A single glutamate sits in the middle of an acidic, helical face on a DUF1801 domain-containing protein from Chloroflexota, and our starting nanobody reaches toward it with a histidine and an arginine. Every structure and every effect on binding here comes from a prediction, with no laboratory measurement behind it.

The target sequence: MTEARLEATFQALRELLVPFVSQLELEADDAAEYSLDTPHIQSNRKRLFFGAVRQASRYVSYHLMPVYTDPDLLDGISPQLRKRMQGKSCFNLREPDRELIDELRELTASAFERYREKGYLEPRPLT

The starting nanobody, 113 residues long: DVQLVESGGGLVQPGGSLRLSCAASESIFKRFGMAWYRQGPGEQRELVAVIHRKGKTRYADSVKGRFTISRDNAKNMVYLLMSNLRPEDTAVYYCNRLAGGPWGQGTQVTVSS

Here is the predicted structure of the unmutated complex.
């Protein structure tokens, strides 16, 4: 039961990222992880991370890097979603709560648009 | 699969006002924040205004104080009230879910004397 609930949670959260793959770089896609980077190359020569869903033993973690760099994206999230946060950019879920999934869907879209506005969907020329 | 219908565009003089409307499917409307985008000739589509499911709004700097986005959840409608229009607001305006696609035909706004 717990395994099936965690897998359903993983799939529900993965679906929040899938719509963005055509504009981002797919870094992992397996039973335990779905991860997207931007095409933007940072000064350390690595692509800027966007977000991921990762299966853990007792929960599924949803990572959304733009909320770390721009914490104002978190303004107005519900107390229930805020209680699921671990650190500054990760949300831990154990079941596919429809209201939390809907909030994360909207937050993910806001995060993506913030990265677009900052120019992170464009590769920088390397000279 | 037509899910978004924009309307209300037209020709207006500088300083004028115009209200754009967007009909969206219930499935899009209840699950997403909604946004208006615009695209001028030869330009990339740019975000103009956002309204979240619970009513929080955000605007591009170029339109702050002049444009107002609103939503009517009962009718699945999004509106953009544009005031004090300028020639540089001339564009095709598109409605969509935030960070979305595919796009409708949009509605043309032309600001010219």
């Amino acid at each position: 039961m717990t395994e099936a609930r965690l897998e359903a949670t993983f799939q529900a959260l993965r679906e929040l990222l899938v719509p963005f793959v055509s504009q981002l770089e797919l870094e992992a896609d397996d039973a335990a992880e779905y991860s997207l980077d931007t095409p933007h190359i940072q000064s350390n020569r690595k692509r800027l991370f966007f977000g991921a869903v990762r299966q853990a033993s007792r929960y599924v973690s949803y990572h959304l890097m733009p909320v770390y760099t721009d914490p104002d994206l978190l303004d107005g999230i519900s107390p229930q979603l805020r209680k699921r946060m671990q650190g500054k950019s990760c949300f831990n879920l154990r079941e596919p709560d429809r209201e939390l999934i809907d909030e994360l869907r909207e937050l993910t879209a806001s995060a993506f648009e913030r990265y677009r506005e900052k120019g992170y969907l464009e590769p920088r020329p390397l000279t | 699969d037509v899910q978004l219908v924009e309307s209300g565009g037209g020709l207006v003089q500088p300083g004028g006002s115009l209200r754009l409307s967007c009909a969206a499917s219930e499935s899009i409307f209840k699950r997403f924040g909604m946004a208006w985008y615009r695209q001028g000739p030869g330009e990339q589509r740019e975000l103009v205004a956002v309204i979240h499911r619970k009513g929080k709004t955000r605007y591009a700097d170029s339109v702050k104080g002049r444009f107002t986005i609103s939503r009517d959840n009962a009718k699945n409608m999004v509106y953009l009230l544009m005031s004090n229009l300028r020639p540089e607001d001339t564009a095709v305006y598109y409605c969509n879910r935030l960070a979305g696609g595919p796009w409708g035909q949009g509605t043309q706004v032309t600001v010219s004397s």

Numbering runs sequentially along each chain, without an antibody scheme. That central glutamate is the target's Glu106. Every swap is in the nanobody, and each trial starts from the best design so far.

The first trial puts tyrosine in place of Arg31 and histidine in place of Gly33, both in the CDR1 loop. Arg31 lies near the target's like-charged Arg105, and Gly33 grazes its Glu106. This nanobody is predicted to stick far worse than the starting design. It finds no reliable pose. A ring may not fit where glycine sat, though either swap could be responsible.

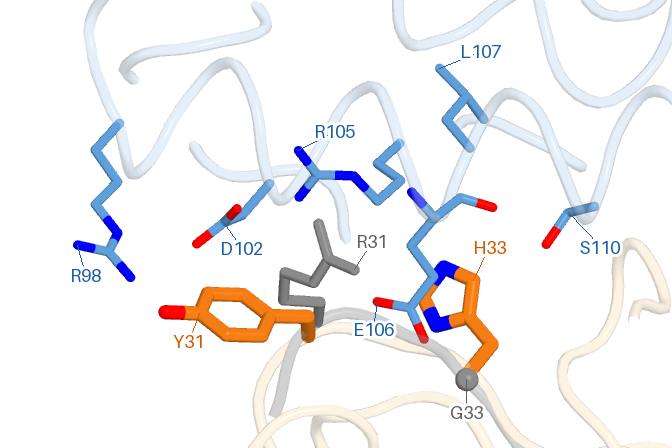
Tyr31 and His33 overlaid on the earlier pose near the target's Arg105 and Glu106, with old side chains gray, new ones orange and target residues blue. The close-ups each come from a single predicted structure, whose polar contacts are dashed; the description keeps to bonds found in a majority of the models.

Next come asparagine in place of Arg58 (CDR2) and glutamine in place of Leu98 (CDR3). Arg58 forms a salt bridge with the target's Glu117, close to its Arg114, while Leu98 rests against its Ala109, Ser110 and Glu113. Predicted affinity decreases. No clear pose emerges, perhaps because a charge pair and a greasy contact go at once.

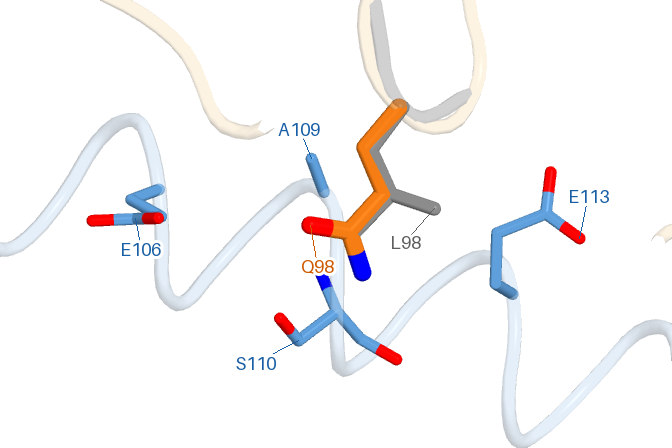
Glutamine in place of Leu98, overlaid on the earlier pose beside the target's Ala109, Ser110 and Glu113.

Another trial tries glutamine in place of Arg58, the partner of the target's Glu117, with serine in place of Lys30, which makes no lasting contact. The computed verdict is strongly detrimental. The pose is again uncertain. Neutral glutamine cannot form a salt bridge, making position 58 the likelier culprit, although it is not tested alone.

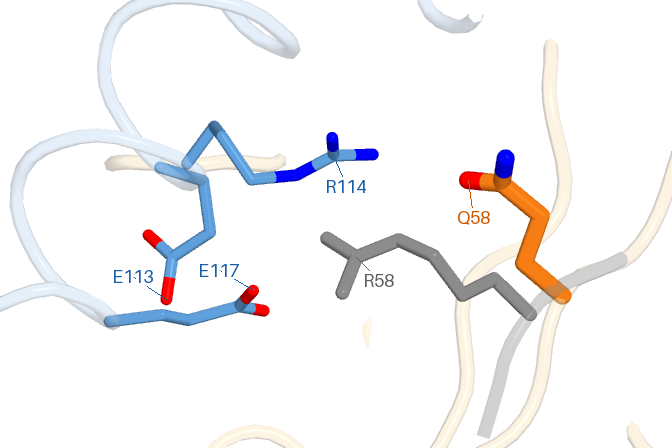
Glutamine in place of Arg58, with the target's Glu113, Arg114 and Glu117.

Now arginine goes in place of His52, a CDR2 residue that leans on the target's Glu106 and hydrogen bonds to it. Going by the prediction, I'd call this a heavy loser for binding. The nanobody has no convincing placement. A positive charge seems a natural match for glutamate, but arginine may be too long for the space.

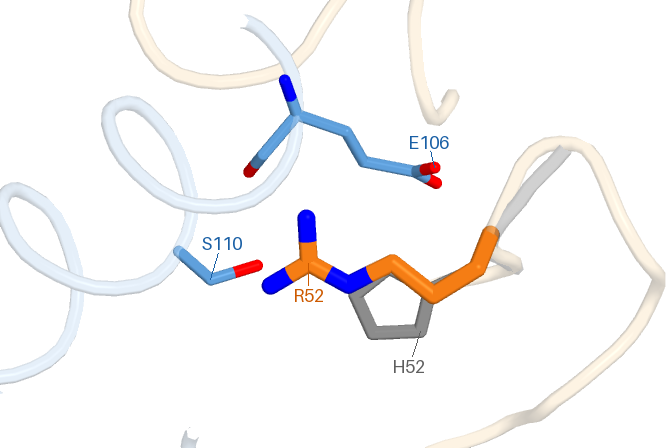
Arginine in place of His52, overlaid on the earlier pose near the target's Glu106 and Ser110.

The next swap is serine in place of Gly33, which only brushes the target's Glu106. In the model, it appears to compromise binding severely. No dependable pose remains. Serine is small, so this spot may be very tight, or a poor place to bury a hydroxyl group.

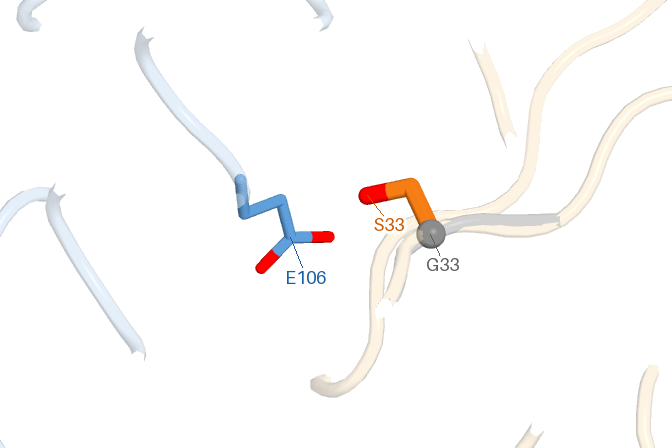
Serine in place of Gly33, overlaid on the earlier pose beside the target's Glu106.

Leucine in place of His52 changes the side chain that hydrogen bonds to the target's Glu106. This variant is predicted to be the stronger binder, and it becomes the best design so far. Leucine gives up the hydrogen bond but still lies against Glu106, and the nanobody's framework residue Leu47 gains contact with the target's Glu113. A compact fit may matter more here than polarity.

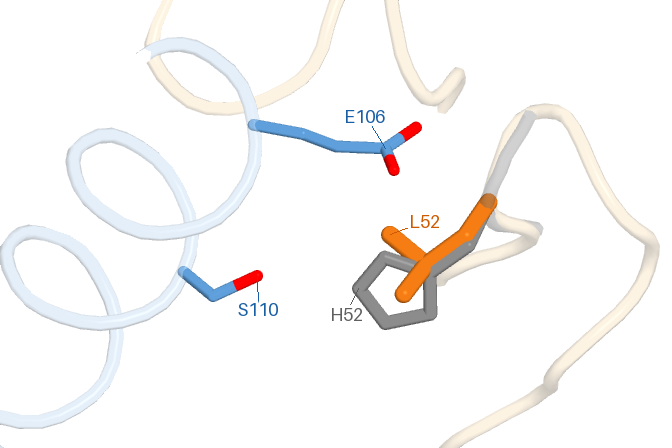
Leucine in place of His52, with the target's Glu106 and Ser110.

With Leu52 carried forward, the next trial puts asparagine in place of Arg53 and serine in place of Arg58. Arg53 forms salt bridges with the target's Glu99 and Glu106, and Arg58 with its Glu117. The nanobody is expected to stick far worse than the best design so far. Its pose cannot be pinned down, plausibly because CDR2 loses charge anchors at both ends of the acidic face.

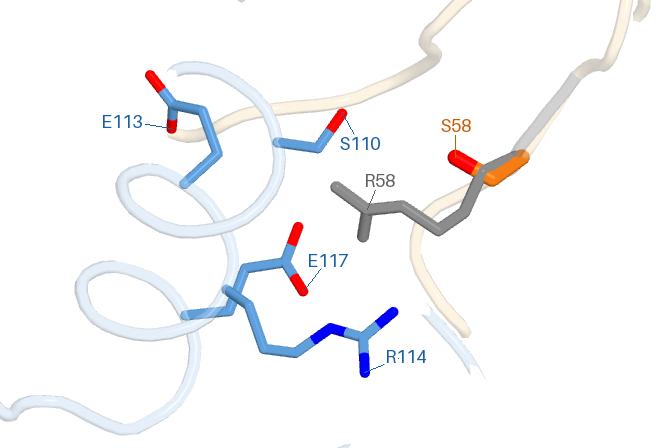
Serine in place of Arg58, overlaid on the earlier pose near the target's Glu113, Arg114 and Glu117.

Then come alanine in place of Gly33 and alanine in place of Lys56. The glycine's backbone now hydrogen bonds to the target's Glu106, and the lysine hydrogen bonds to the backbone of its Asp75. Predicted affinity increases, and both swaps are kept. Ala33 nestles against Glu106, Ala56 makes no lasting contact, and the nanobody's Lys54 gains a salt bridge with the target's Glu99. A methyl group may fill a small gap that suits serine poorly, but the credit cannot be divided between the swaps.

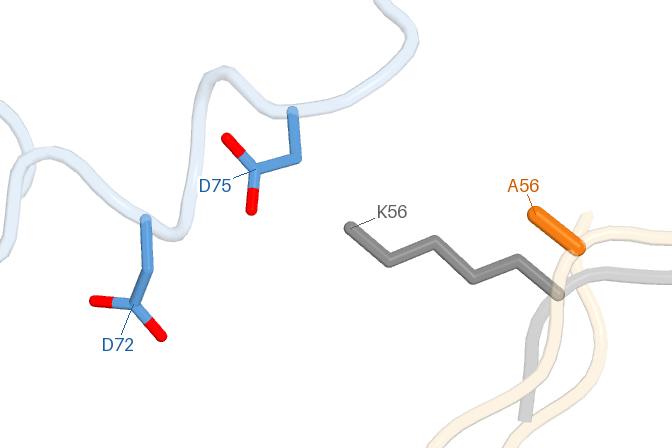
Alanine in place of Lys56, with the target's Asp72 and Asp75.

The following trial pairs leucine in place of Met34, which has no regular contact with the target, with histidine in place of Leu52, which rests on the target's Glu106. The computed verdict is beneficial, so this becomes the best design so far. His52 recovers its hydrogen bond to Glu106, Leu34 stays off the interface, and the nanobody's Ala99 loses touch with the target's Glu113. Since leucine beat histidine earlier, the preference may depend on neighbors such as Ala33, or Leu34 may help from within the fold.

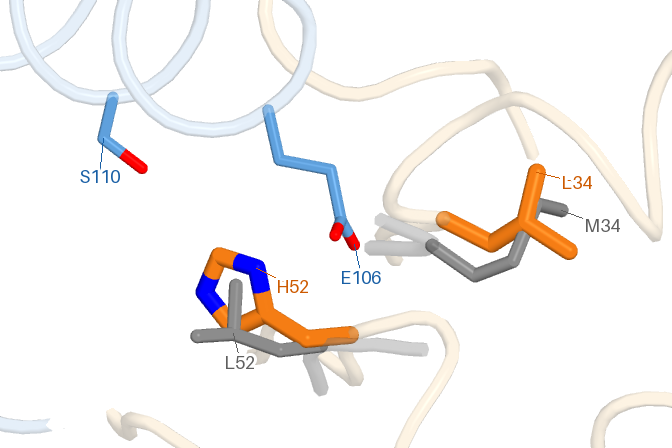
Histidine in place of Leu52 and leucine in place of Met34, with the target's Glu106 and Ser110.

On this design, which carries Ala33, Leu34 and Ala56, arginine goes in place of Ala33, whose methyl group touches the target's Glu106. I'd call it a big predicted loser. There is no trustworthy pose. Even with a complementary charge, such a long side chain probably has nowhere to go so close to the helix.

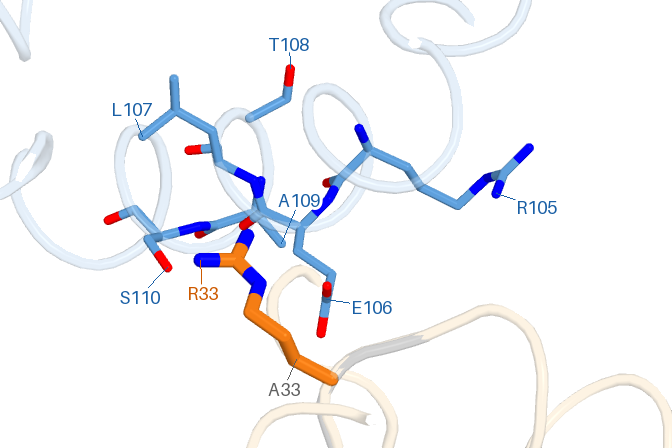
Arginine in place of Ala33, overlaid on the earlier pose near the target's Arg105, Glu106 and Ala109.

Next is isoleucine in place of Phe32, whose ring lies against the target's Arg105. The swap appears to cut predicted binding sharply. Ile32 only skims Arg105 and Glu106, and two hydrogen bonds vanish: from the nanobody's Arg31 backbone to Arg105, and from its His52 to Glu106. Arg31 instead touches the target's Asp102 and nears its like-charged Arg98. A flat aromatic ring probably offers arginine a surface that branched isoleucine cannot.

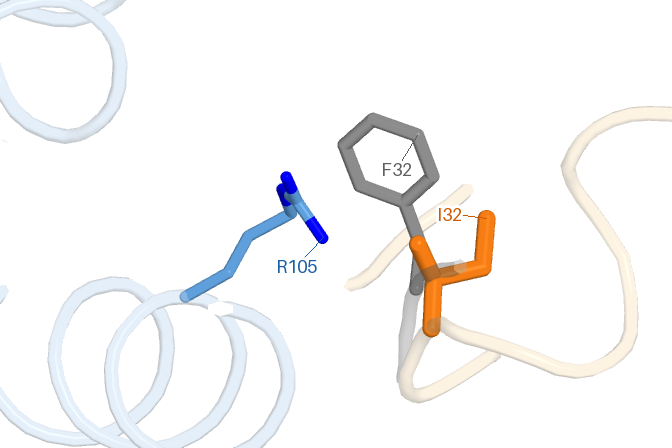
Isoleucine in place of Phe32, with the target's Arg105.

Another variant has leucine in place of His52 and leucine in place of Arg53. Both old residues touch the target's Glu106, and Arg53 also reaches its Glu99 and Asp102. This is predicted to be much the weaker binder. It settles into no clear pose. Leucine at 52 has worked before, so suspicion falls on losing the arginine.

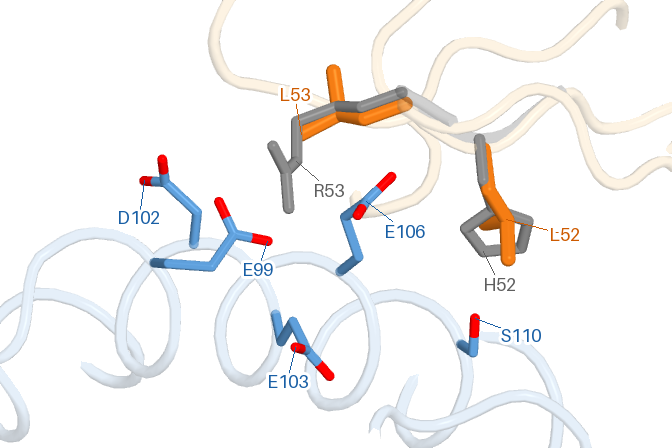
Leucines in place of His52 and Arg53, overlaid on the earlier pose near the target's Glu99, Asp102 and Glu106.

Now asparagine goes in place of Arg53, with its two salt bridges, and valine in place of Ala99, which tucks against the target's Phe20, Ala109 and Phe112. The nanobody is modelled as sticking far worse than the best design so far. Its placement is uncertain. Valine might crowd a shallow hydrophobic patch, but the missing arginine could account for everything.

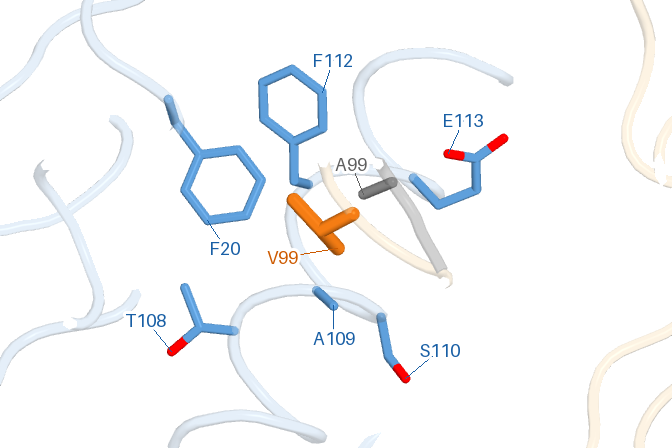
Valine in place of Ala99, overlaid on the earlier pose near the target's Phe20, Ala109 and Phe112.

Isoleucine in place of Arg53 changes only the residue spanning the target's Glu99, Asp102 and Glu106. Predicted affinity decreases steeply. Ile53 keeps the backbone hydrogen bond and contact with Glu106, but both salt bridges go and the pose shifts. The nanobody also loses the links from its Arg31, Leu47 and Arg58 to the target's Arg105, Glu113 and Glu117, respectively. Arginine's reach and charge seem to hold the whole interface in register.

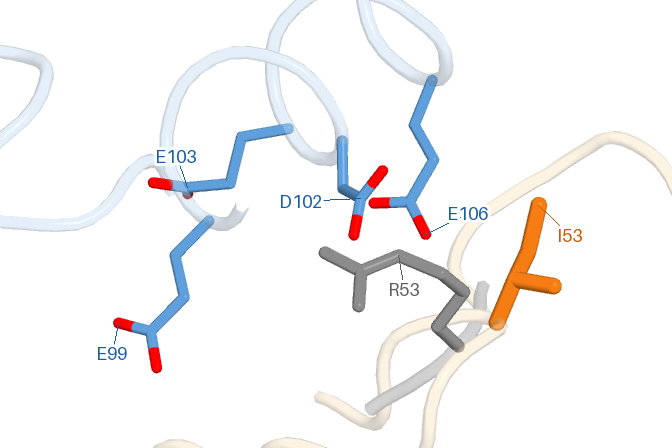
Isoleucine in place of Arg53, with the target's Glu99, Asp102, Glu103 and Glu106.

Then tryptophan goes in place of His52, the hydrogen bond partner of the target's Glu106. The computed verdict is heavily detrimental. No credible pose is found. Tryptophan can donate a hydrogen bond too, so its bulk is the likelier problem.

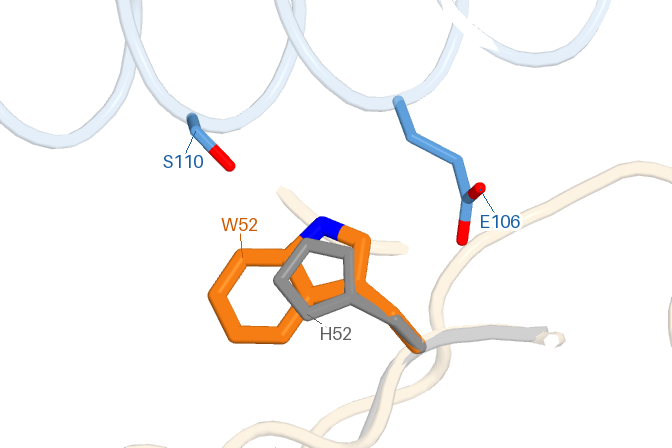
Tryptophan in place of His52, overlaid on the earlier pose near the target's Glu106 and Ser110.

In CDR3, a trial puts threonine in place of Leu98 and isoleucine in place of Ala99. The old pair covers the target's Phe20, Ala109, Ser110, Phe112 and Glu113. On the prediction, I'd call this a major loser. The pose is unresolved. Threonine may cover too little or isoleucine need too much room, and both branch next to the backbone, which could strain the loop.

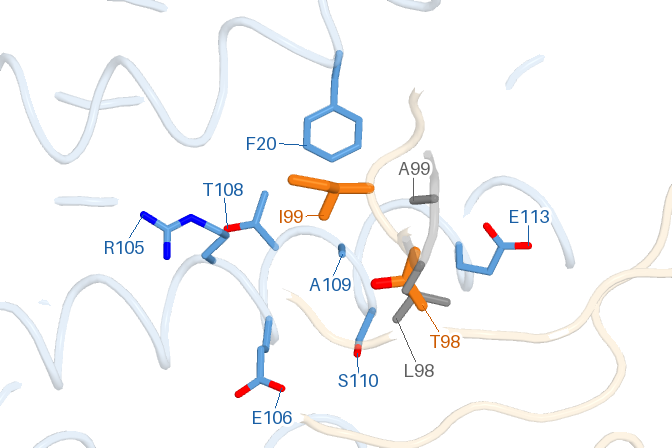
Thr98 and Ile99 overlaid on the earlier pose near the target's Phe20, Ala109, Ser110 and Glu113.

Lysine in place of His52 comes with asparagine in place of Arg53, changing two residues that grip the target's Glu106. In the model, this appears to damage binding badly. Again there is no firm pose. Moving the positive charge one position along apparently cannot replace the arginine's salt bridges.

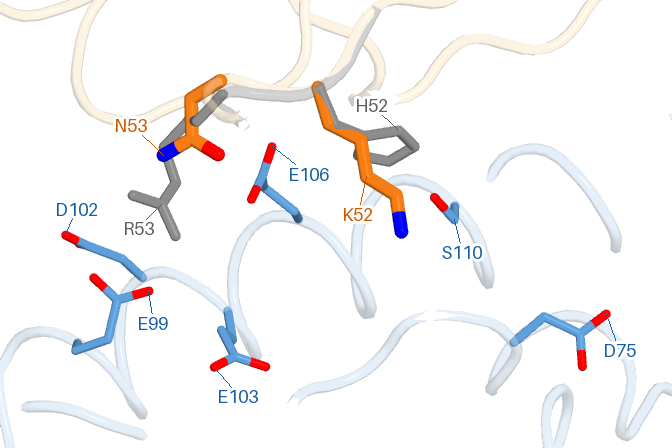
Lys52 and Asn53 overlaid on the earlier pose near the target's Glu99, Asp102 and Glu106.

The best design overall has alanine in place of Gly33, leucine in place of Met34 and alanine in place of Lys56, with His52 restored. It is predicted to bind far better than the start, with moderate confidence in the modelled interface.

Its sequence: DVQLVESGGGLVQPGGSLRLSCAASESIFKRFALAWYRQGPGEQRELVAVIHRKGATRYADSVKGRFTISRDNAKNMVYLLMSNLRPEDTAVYYCNRLAGGPWGQGTQVTVSS

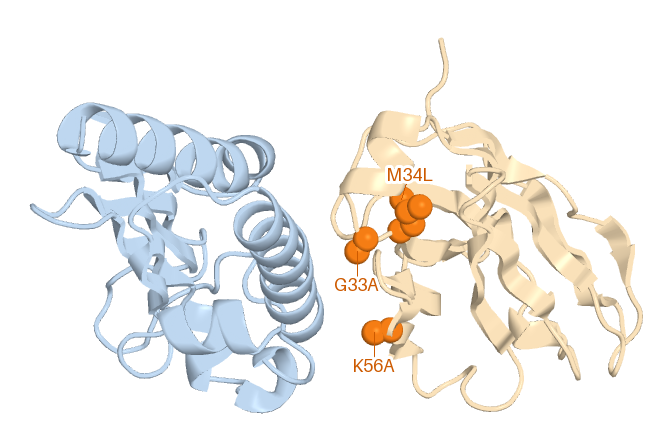
The whole final complex, with the target pale blue, the nanobody pale orange and the side chains that differ from the start as orange spheres.

The predictions favor a binder that surrounds the target's Glu106 with closely fitted side chains: alanine at 33, histidine or leucine at 52, and arginine at 53, which joins Lys54 in pairing with the target's Glu99. They also favor an aromatic ring at 32 against the target's Arg105. Farther along the helix, the nanobody's Tyr37 and Leu47 meet Glu113, its Arg58 pairs with Glu117, and its Leu98 and Ala99 cover the patch around Ala109. Positions 58, 98 and 99 only change alongside other swaps, so the case for keeping them is less direct.

The swaps to avoid, by these predictions, are serine or larger residues at 33, long or bulky ones at 52, and uncharged ones at 53. This acidic face seems to reward positive charge only where the side chain has room to reach a partner.